Engineer: The target is a muconolactone isomerase domain-containing protein from Avibacterium.

Target sequence: MSYFKLTRRLPIFSDVSLVIIDRIAKSEAQAKAYQQTRWRKAGEILTVAPMPERGFAVLIRGELGGFGKTWLYAVTQTEREAQKIAHHTAKAFPFLGVEIMPLNDMRLNSYFLTNETEGDK

Starting minibinder: MKIVYKGKDFSLGIIKDTEEELVLAIIDKDGNELQITVTKDGKISAKQINNKKPEVNFEELIKELKKLLKKEKSKETKKALRNLIIYFALVDN

A model of the two together, with the target as the first chain:
Amino acid sequence: MSYFKLTRRLPIFSDVSLVIIDRIAKSEAQAKAYQQTRWRKAGEILTVAPMPERGFAVLIRGELGGFGKTWLYAVTQTEREAQKIAHHTAKAFPFLGVEIMPLNDMRLNSYFLTNETEGDK
Amino acid sequence: MKIVYKGKDFSLGIIKDTEEELVLAIIDKDGNELQITVTKDGKISAKQINNKKPEVNFEELIKELKKLLKKEKSKETKKALRNLIIYFALVDN
């Protein structure tokens, strides 16, 4: 309950937007500093919201024609919550791969802000 | 193939437009080509023709795909085009 997610909304159609998690911060101050830096440097609008410190991440992947990328889609307190989101996401976007992993998986480290990132004020 | 968009960075063409599938080509200025198949049952697949993927302006690609979506009459093909547009919007971010 003391980590913070920075989310970005991607409006695609008038009736479709996607929300993805750009980064995770371990403190609200770190999250807000990153939010302000992205606004000042690039005009990017990020939303800061609390998230659990322990739980699960849902990732989405695309591999269409060499334009592959992985995005952090959701974080949840329980695996069952993550499984429900993953199931719904796989049905809504059959062109994407979906994976669940614990929040402490090292593959997620690149999504976490570090003290060095915050120090680049 | 019928060229439906020719821009500075890439061209978009229609290779095939049948009751079974729509096949698009994205070709950059260096001739690198990606072929995208959009099937009647709503599936998307792609074939990279060259060893290198085309250089693409994603904002313009999405704009042109939305134009194709508006003209498309098949509900199944419209769904697949919507999925393709969503995918490239994610890639652009």

Analyst: Every structure and binding effect discussed here is a computational prediction, not a measurement.

Engineer: The first variant has L34D, I85P, Y87E and L90R in the binder. What do the original residues touch?

Analyst: On the target, L34 touches G65 and F67, and I85 touches F13. Y87 lies against G62, L64, F67, F95 and L96 and hydrogen-bonds to the backbone, while L90 meets L18 and W71. The predicted effect is strongly negative, with no reliable pose. Charges on greasy surfaces and a proline in a helix are all plausible causes.

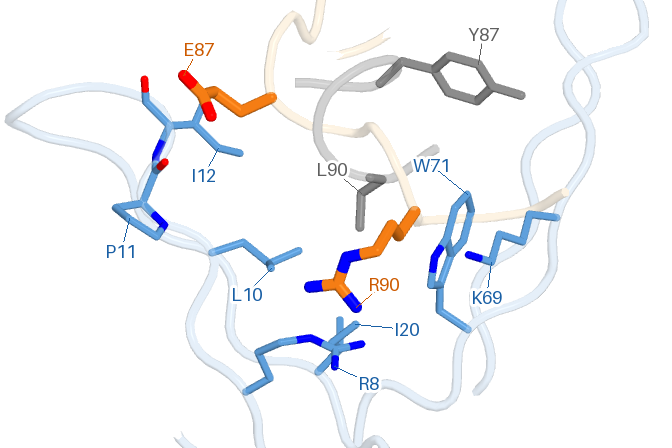
Y87E and L90R overlaid on the earlier pose near target L10, I12 and W71, with old side chains gray, new ones orange and target residues blue. Here and below, any dashes link polar atoms that lie close in one sampled model; the discussion ignores those that don't recur across predictions.

Engineer: What about D41E, N83F and V91L?

Analyst: D41 has no stable contact, N83 touches the target's F95, and V91 its F67 and W71. Predicted affinity is essentially unchanged. F83 adds target P94 and L91 keeps the same partners, but binder Y87 and F88 leave F67. The starting design remains the baseline.

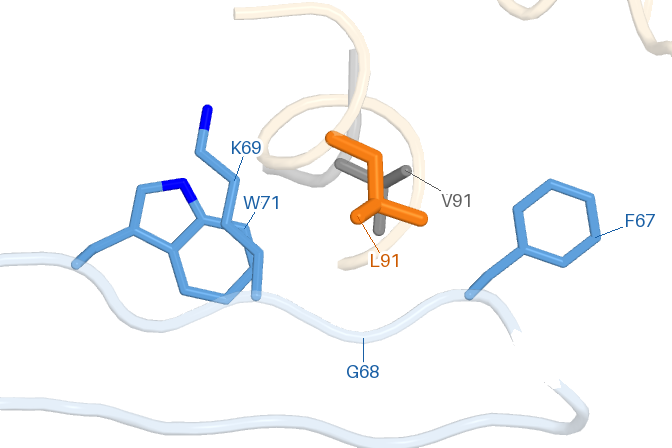
V91L beside target F67 and W71.

Engineer: And L84T, F88Y and L90D?

Analyst: L84 grazes the target's L64, F88 rests on its F67, and L90 on its L18 and W71. This variant is far less likely to bind, by the model, and has no dependable pose. I suspect the cost of burying aspartate at 90, though it isn't tested alone.

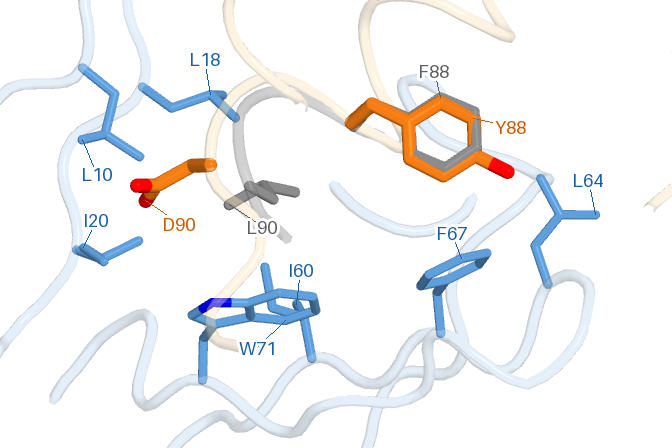
L90D and F88Y overlaid on the earlier pose near target L18, F67 and W71.

Engineer: Suppose N83F comes with A46G.

Analyst: N83 touches the target's F95, and A46 its L64. The predicted effect is neutral, so neither is kept. F83 again reaches P94, G46 only brushes L64 and G65, and binder I36 and F88 settle on L64. Gains and losses may cancel.

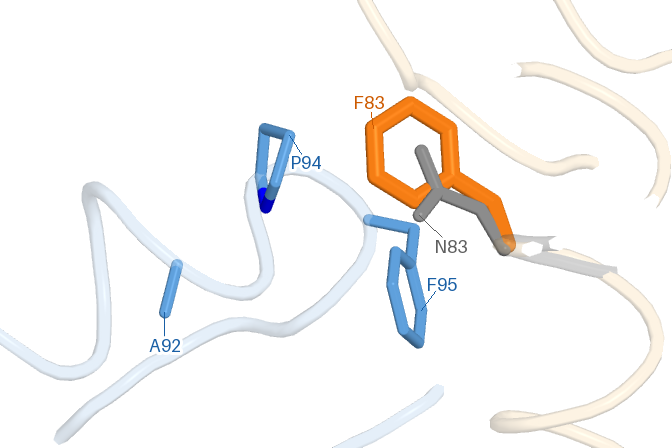
N83F beside target P94 and F95.

Engineer: How do I86M and F88M fare?

Analyst: I86 sits among the target's I12, F13, F93 and F95, and F88 against its F67. The pair is predicted to impair binding severely. M86 retains only F13 and F95, M88 has no lasting partner, and binder L34 and I44 lose their contacts. Flexible methionine probably fills these spaces less well, despite being hydrophobic.

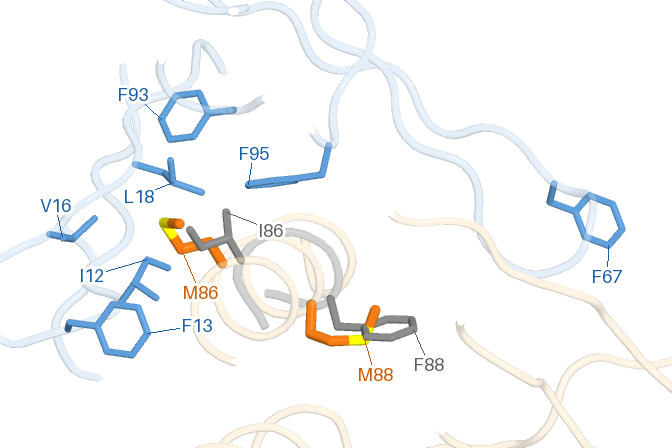
I86M and F88M near target F13, F67 and F95.

Engineer: What if I44L joins N83F and V91L?

Analyst: I44 touches the target's L64, N83 its F95, and V91 its F67 and W71. Predicted affinity is higher, and this becomes the baseline. F83 adds P94 and binder Y87 gains W71, while L44 has no stable contact. The other two mutations were neutral alongside D41E, so L44 may matter indirectly, but its contacts don't explain how.

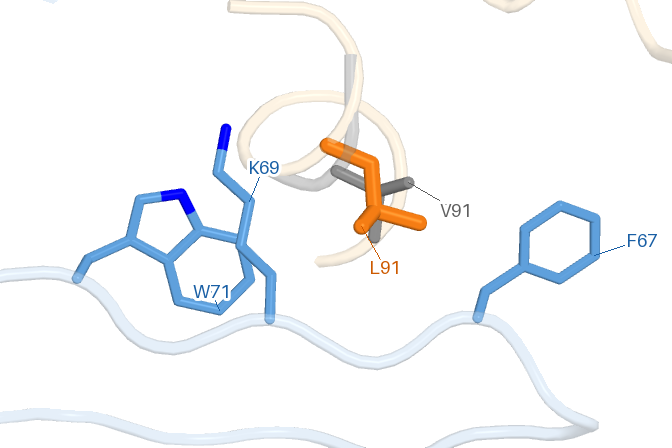
V91L near target F67, K69 and W71.

Engineer: From there, what do A46G and Q48K do?

Analyst: A46 rests on the target's L64, and Q48 skims its G65 and G66. The predicted effect is positive, and both are carried forward. K48 lies against G65, G46 makes only glancing contact, and binder D92 reaches target K41. Trimming one side chain while lengthening its neighbour may suit this glycine-rich loop.

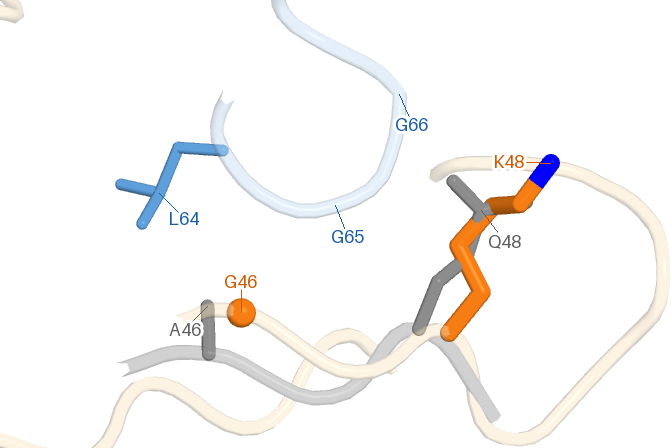
A46G and Q48K beside target L64, G65 and G66.

Engineer: Next, L44K, K66R, I85F and I86Q?

Analyst: In this baseline, L44 touches the target's F95. K66 hydrogen-bonds to the backbone of target I12 and, like I85, touches F13, while I86 contacts I12, F13, F93 and F95. Predicted affinity is much lower, and no credible pose emerges. Polar groups at 44 and 86 probably suit this aromatic patch poorly.

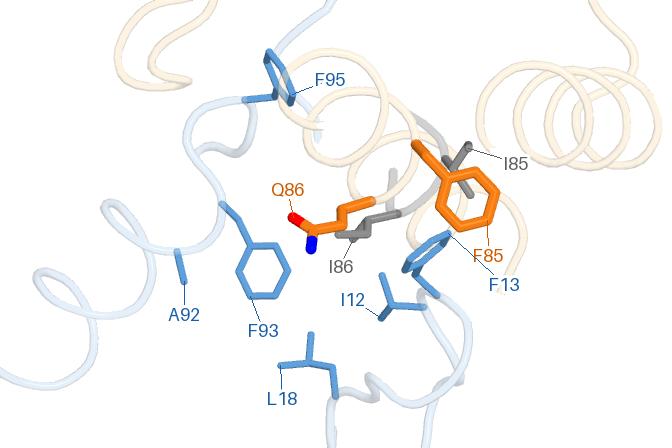
I86Q and I85F near target I12, F13, F93 and F95.

Engineer: What happens with G46L, K53V, R82S and N93D?

Analyst: G46 grazes the target's L64 and G65. K53 hydrogen-bonds to its G66 backbone and touches F67, R82 meets its F13 and forms a salt bridge with D15, and N93 contacts its R8 and L10. The set is predicted to impair binding greatly. V53 loses the hydrogen bond and S82 the salt bridge, while L46 touches L64. D93 pairs with target R8 but sits near the like-charged E44, which may offset that gain.

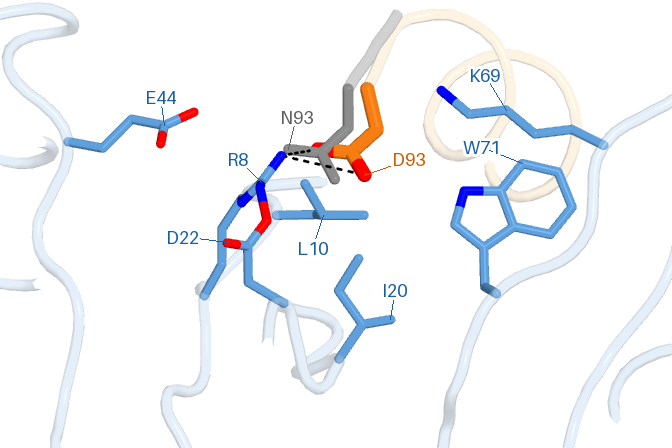
N93D near target R8 and E44.

Engineer: And L90G with N93Q?

Analyst: L90 lies on the target's L18 and W71, while N93 hydrogen-bonds to its R8 and touches L10. By the model, this variant is less likely to bind. Q93 keeps the R8 bond but leaves L10. G90 keeps a backbone bond to W71 but has no side chain to pack, which probably leaves a gap and loosens the helix.

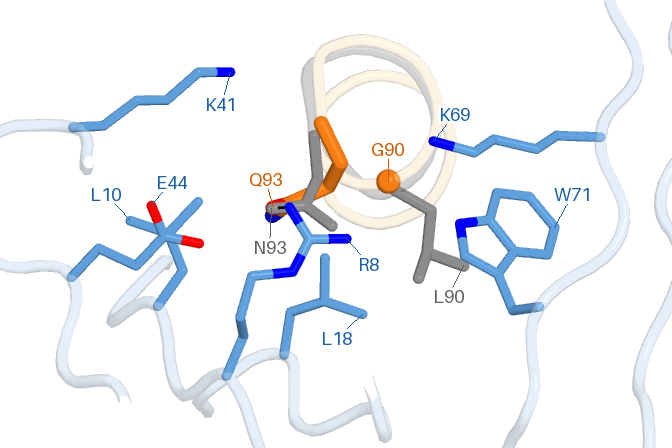
N93Q and L90G near target R8, L18 and W71.

Engineer: How about D17N, K48I and L91A?

Analyst: D17 has no stable contact, K48 touches the target's G65, and L91 its F67 and W71. The predicted effect is negative. N17 stays clear and I48 still meets G65, but A91 scarcely reaches either ring. Alanine seems too small there.

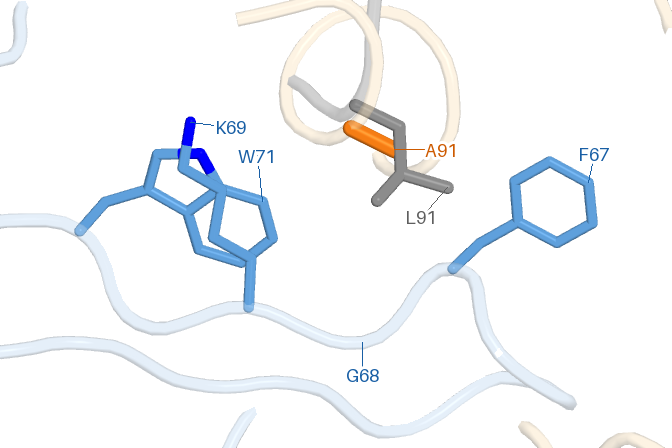
L91A beside target F67 and W71.

Engineer: What of E59F, R82E and L91F?

Analyst: E59 touches the target's K41, R82 its F13 and D15, and L91 its F67 and W71. Predicted affinity is far lower. F91 adds K69, but F59 and binder D92 both lose target K41. E82 gives up the salt bridge and puts an acid near D15, so poorer charge matching is a likely contributor.

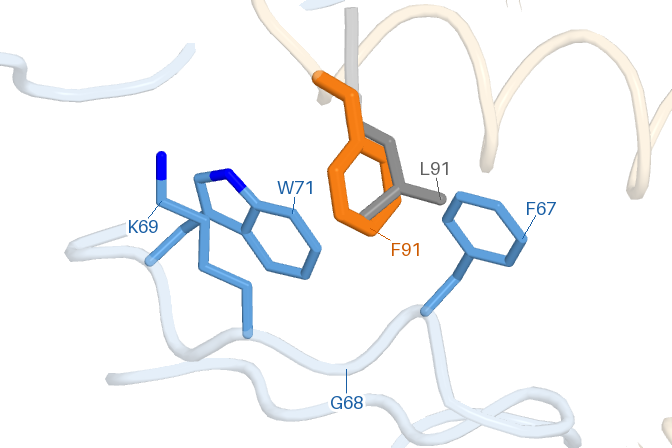
L91F beside target F67, K69 and W71.

Engineer: Take L34Q and Y87W.

Analyst: L34 touches the target's G65 and F67. Y87 nestles among its G62, L64, W71, F95 and L96, hydrogen-bonding to the backbone of G62, E63 and F67. The predicted effect is sharply negative. W87 keeps the packing but loses those bonds, and Q34, along with binder P54 and F58, leaves F67. Tyrosine's hydroxyl may supply something that a larger ring cannot.

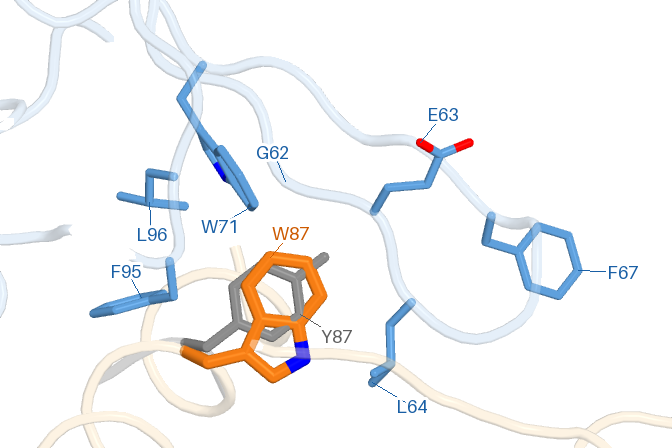
Y87W among target G62, E63, L64, W71 and F95.

Engineer: What about E19D, I26L, D41E and E76K?

Analyst: None of the original residues has a stable target contact. Together the mutations are predicted to improve binding, giving a new baseline. Only E41 even brushes the target, at P94. Elsewhere, binder G42 gains a backbone hydrogen bond with target F95, K53 packs against G66, and L90 reaches I60. The binder may sit more snugly, but no single mutation can be credited.

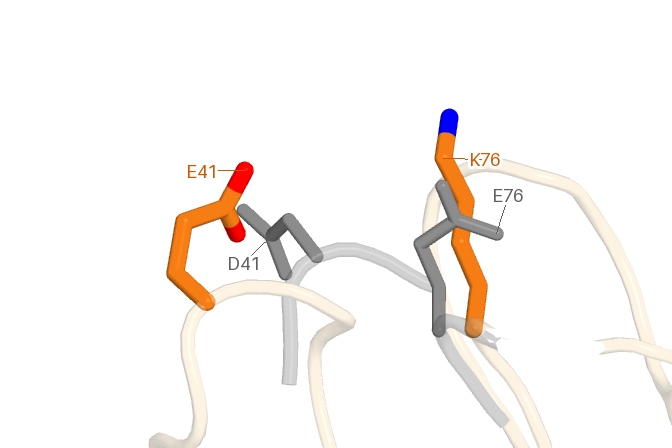
D41E and E76K, with no target residue close enough to draw.

Engineer: Now I36Y, K43V, F58L and R82I?

Analyst: I36 touches the target's L64, K43 skims its P94, F58 rests on its F67, and R82 engages its F13 and D15. The model makes this variant much less likely to bind. Y36 keeps L64 and I82 keeps F13, but the salt bridge goes, and V43 and L58 lose touch. Binder K53 and P54 also slip from target G66 and F67, suggesting a looser hold on that loop.

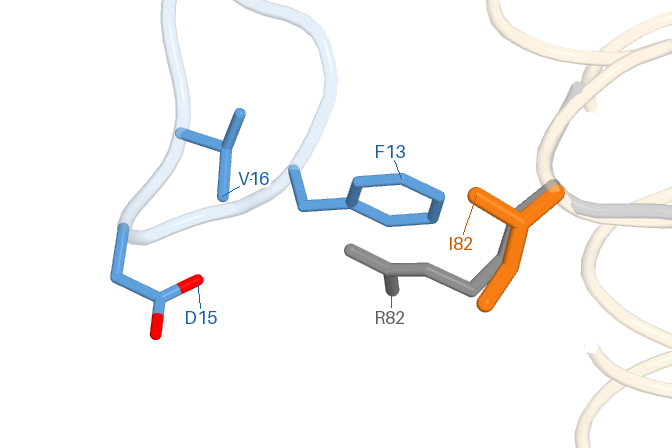
R82I near target F13 and D15.

Engineer: And R82M, Y87V, F88W and L91M?

Analyst: R82 pairs with the target's D15, Y87 bonds to its backbone at G62, E63 and F67, F88 touches its L64, and L91 its F67, G68 and W71. Predicted affinity falls steeply. W88 and M91 broaden their contacts, but M82 cannot form the salt bridge and V87 touches only F95. Extra packing nearby apparently doesn't replace those interactions.

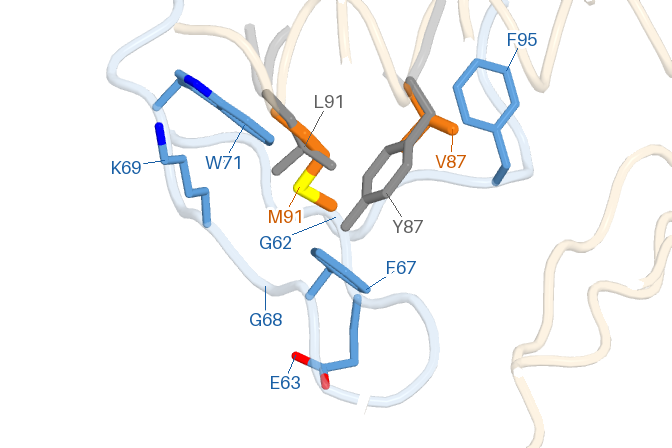
Y87V and L91M near target G62, F67, W71 and F95.

Engineer: What do G46D and P54D do?

Analyst: G46 lightly touches the target's L64 and G65, and P54 lies on its F67. They are predicted to impair binding substantially. D46 touches L64 and hydrogen-bonds to the G65 backbone, but binder K48 loses G65 and D54 has no lasting partner. One new bond may not repay placing charges beside this largely nonpolar loop.

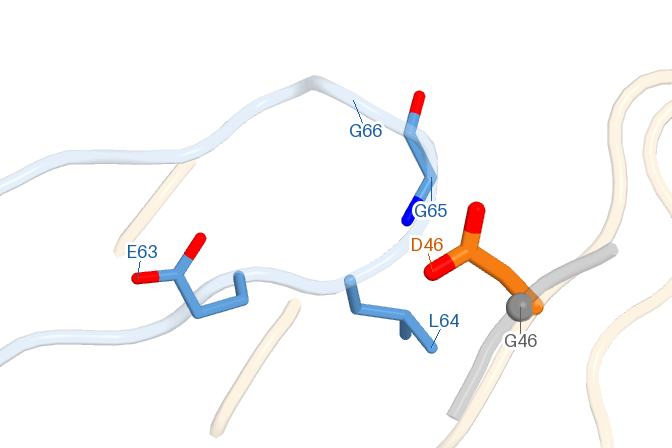
G46D beside target L64, G65 and G66.

Engineer: How do I86W and L90V compare?

Analyst: I86 contacts the target's I12, F13, F93 and F95, and L90 its L18, I60, W71 and L96. The predicted effect is heavily negative. W86 shifts to L18, W71 and L96, V90 loses I60 and L96, and the bond from binder G42 to F95 disappears. The tryptophan appears to intrude on space that leucine filled.

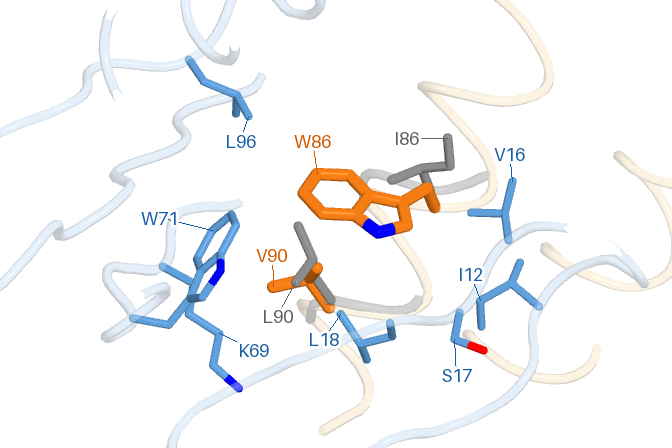
L90V and I86W near target I12, L18, W71 and L96.

Engineer: Which design is best overall?

Analyst: The baseline carrying E19D, I26L, D41E, I44L, A46G, Q48K, E76K, N83F and V91L. Its predicted affinity is far higher than the starting design's, and its interface is modelled with confidence.

Final sequence: MKIVYKGKDFSLGIIKDTDEELVLALIDKDGNELQITVTKEGKLSGKKINNKKPEVNFEELIKELKKLLKKEKSKKTKKALRFLIIYFALLDN

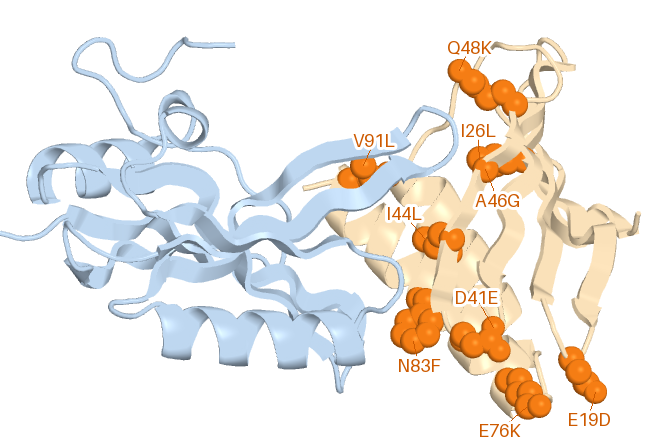
The final complex, with the target pale blue, the binder pale orange and side chains that differ from the start as orange spheres.

Engineer: So what does this target want from a binder?

Analyst: The predictions favor a hydrophobic helix face with closely fitted side chains, though most mutations came in groups, so individual roles are inferred. That means isoleucine at binder 86 for the target's I12, F13, F93 and F95, and tyrosine at 87 for both packing and backbone hydrogen bonds. Leucine at 90 and 91 covers the target's L18, I60, F67 and W71, while phenylalanine at 83 fits its P94 and F95.

Around that core, they favor nonpolar L34, P54 and F58 on the target's F67, a small residue at 46, K53 bonding to its G66, and R82 pairing with its D15. They disfavor charges on the hydrophobic patches, proline in the helix, shrinking 87, 90 or 91, tryptophan at 86 or 87, and giving up the salt bridge at 82.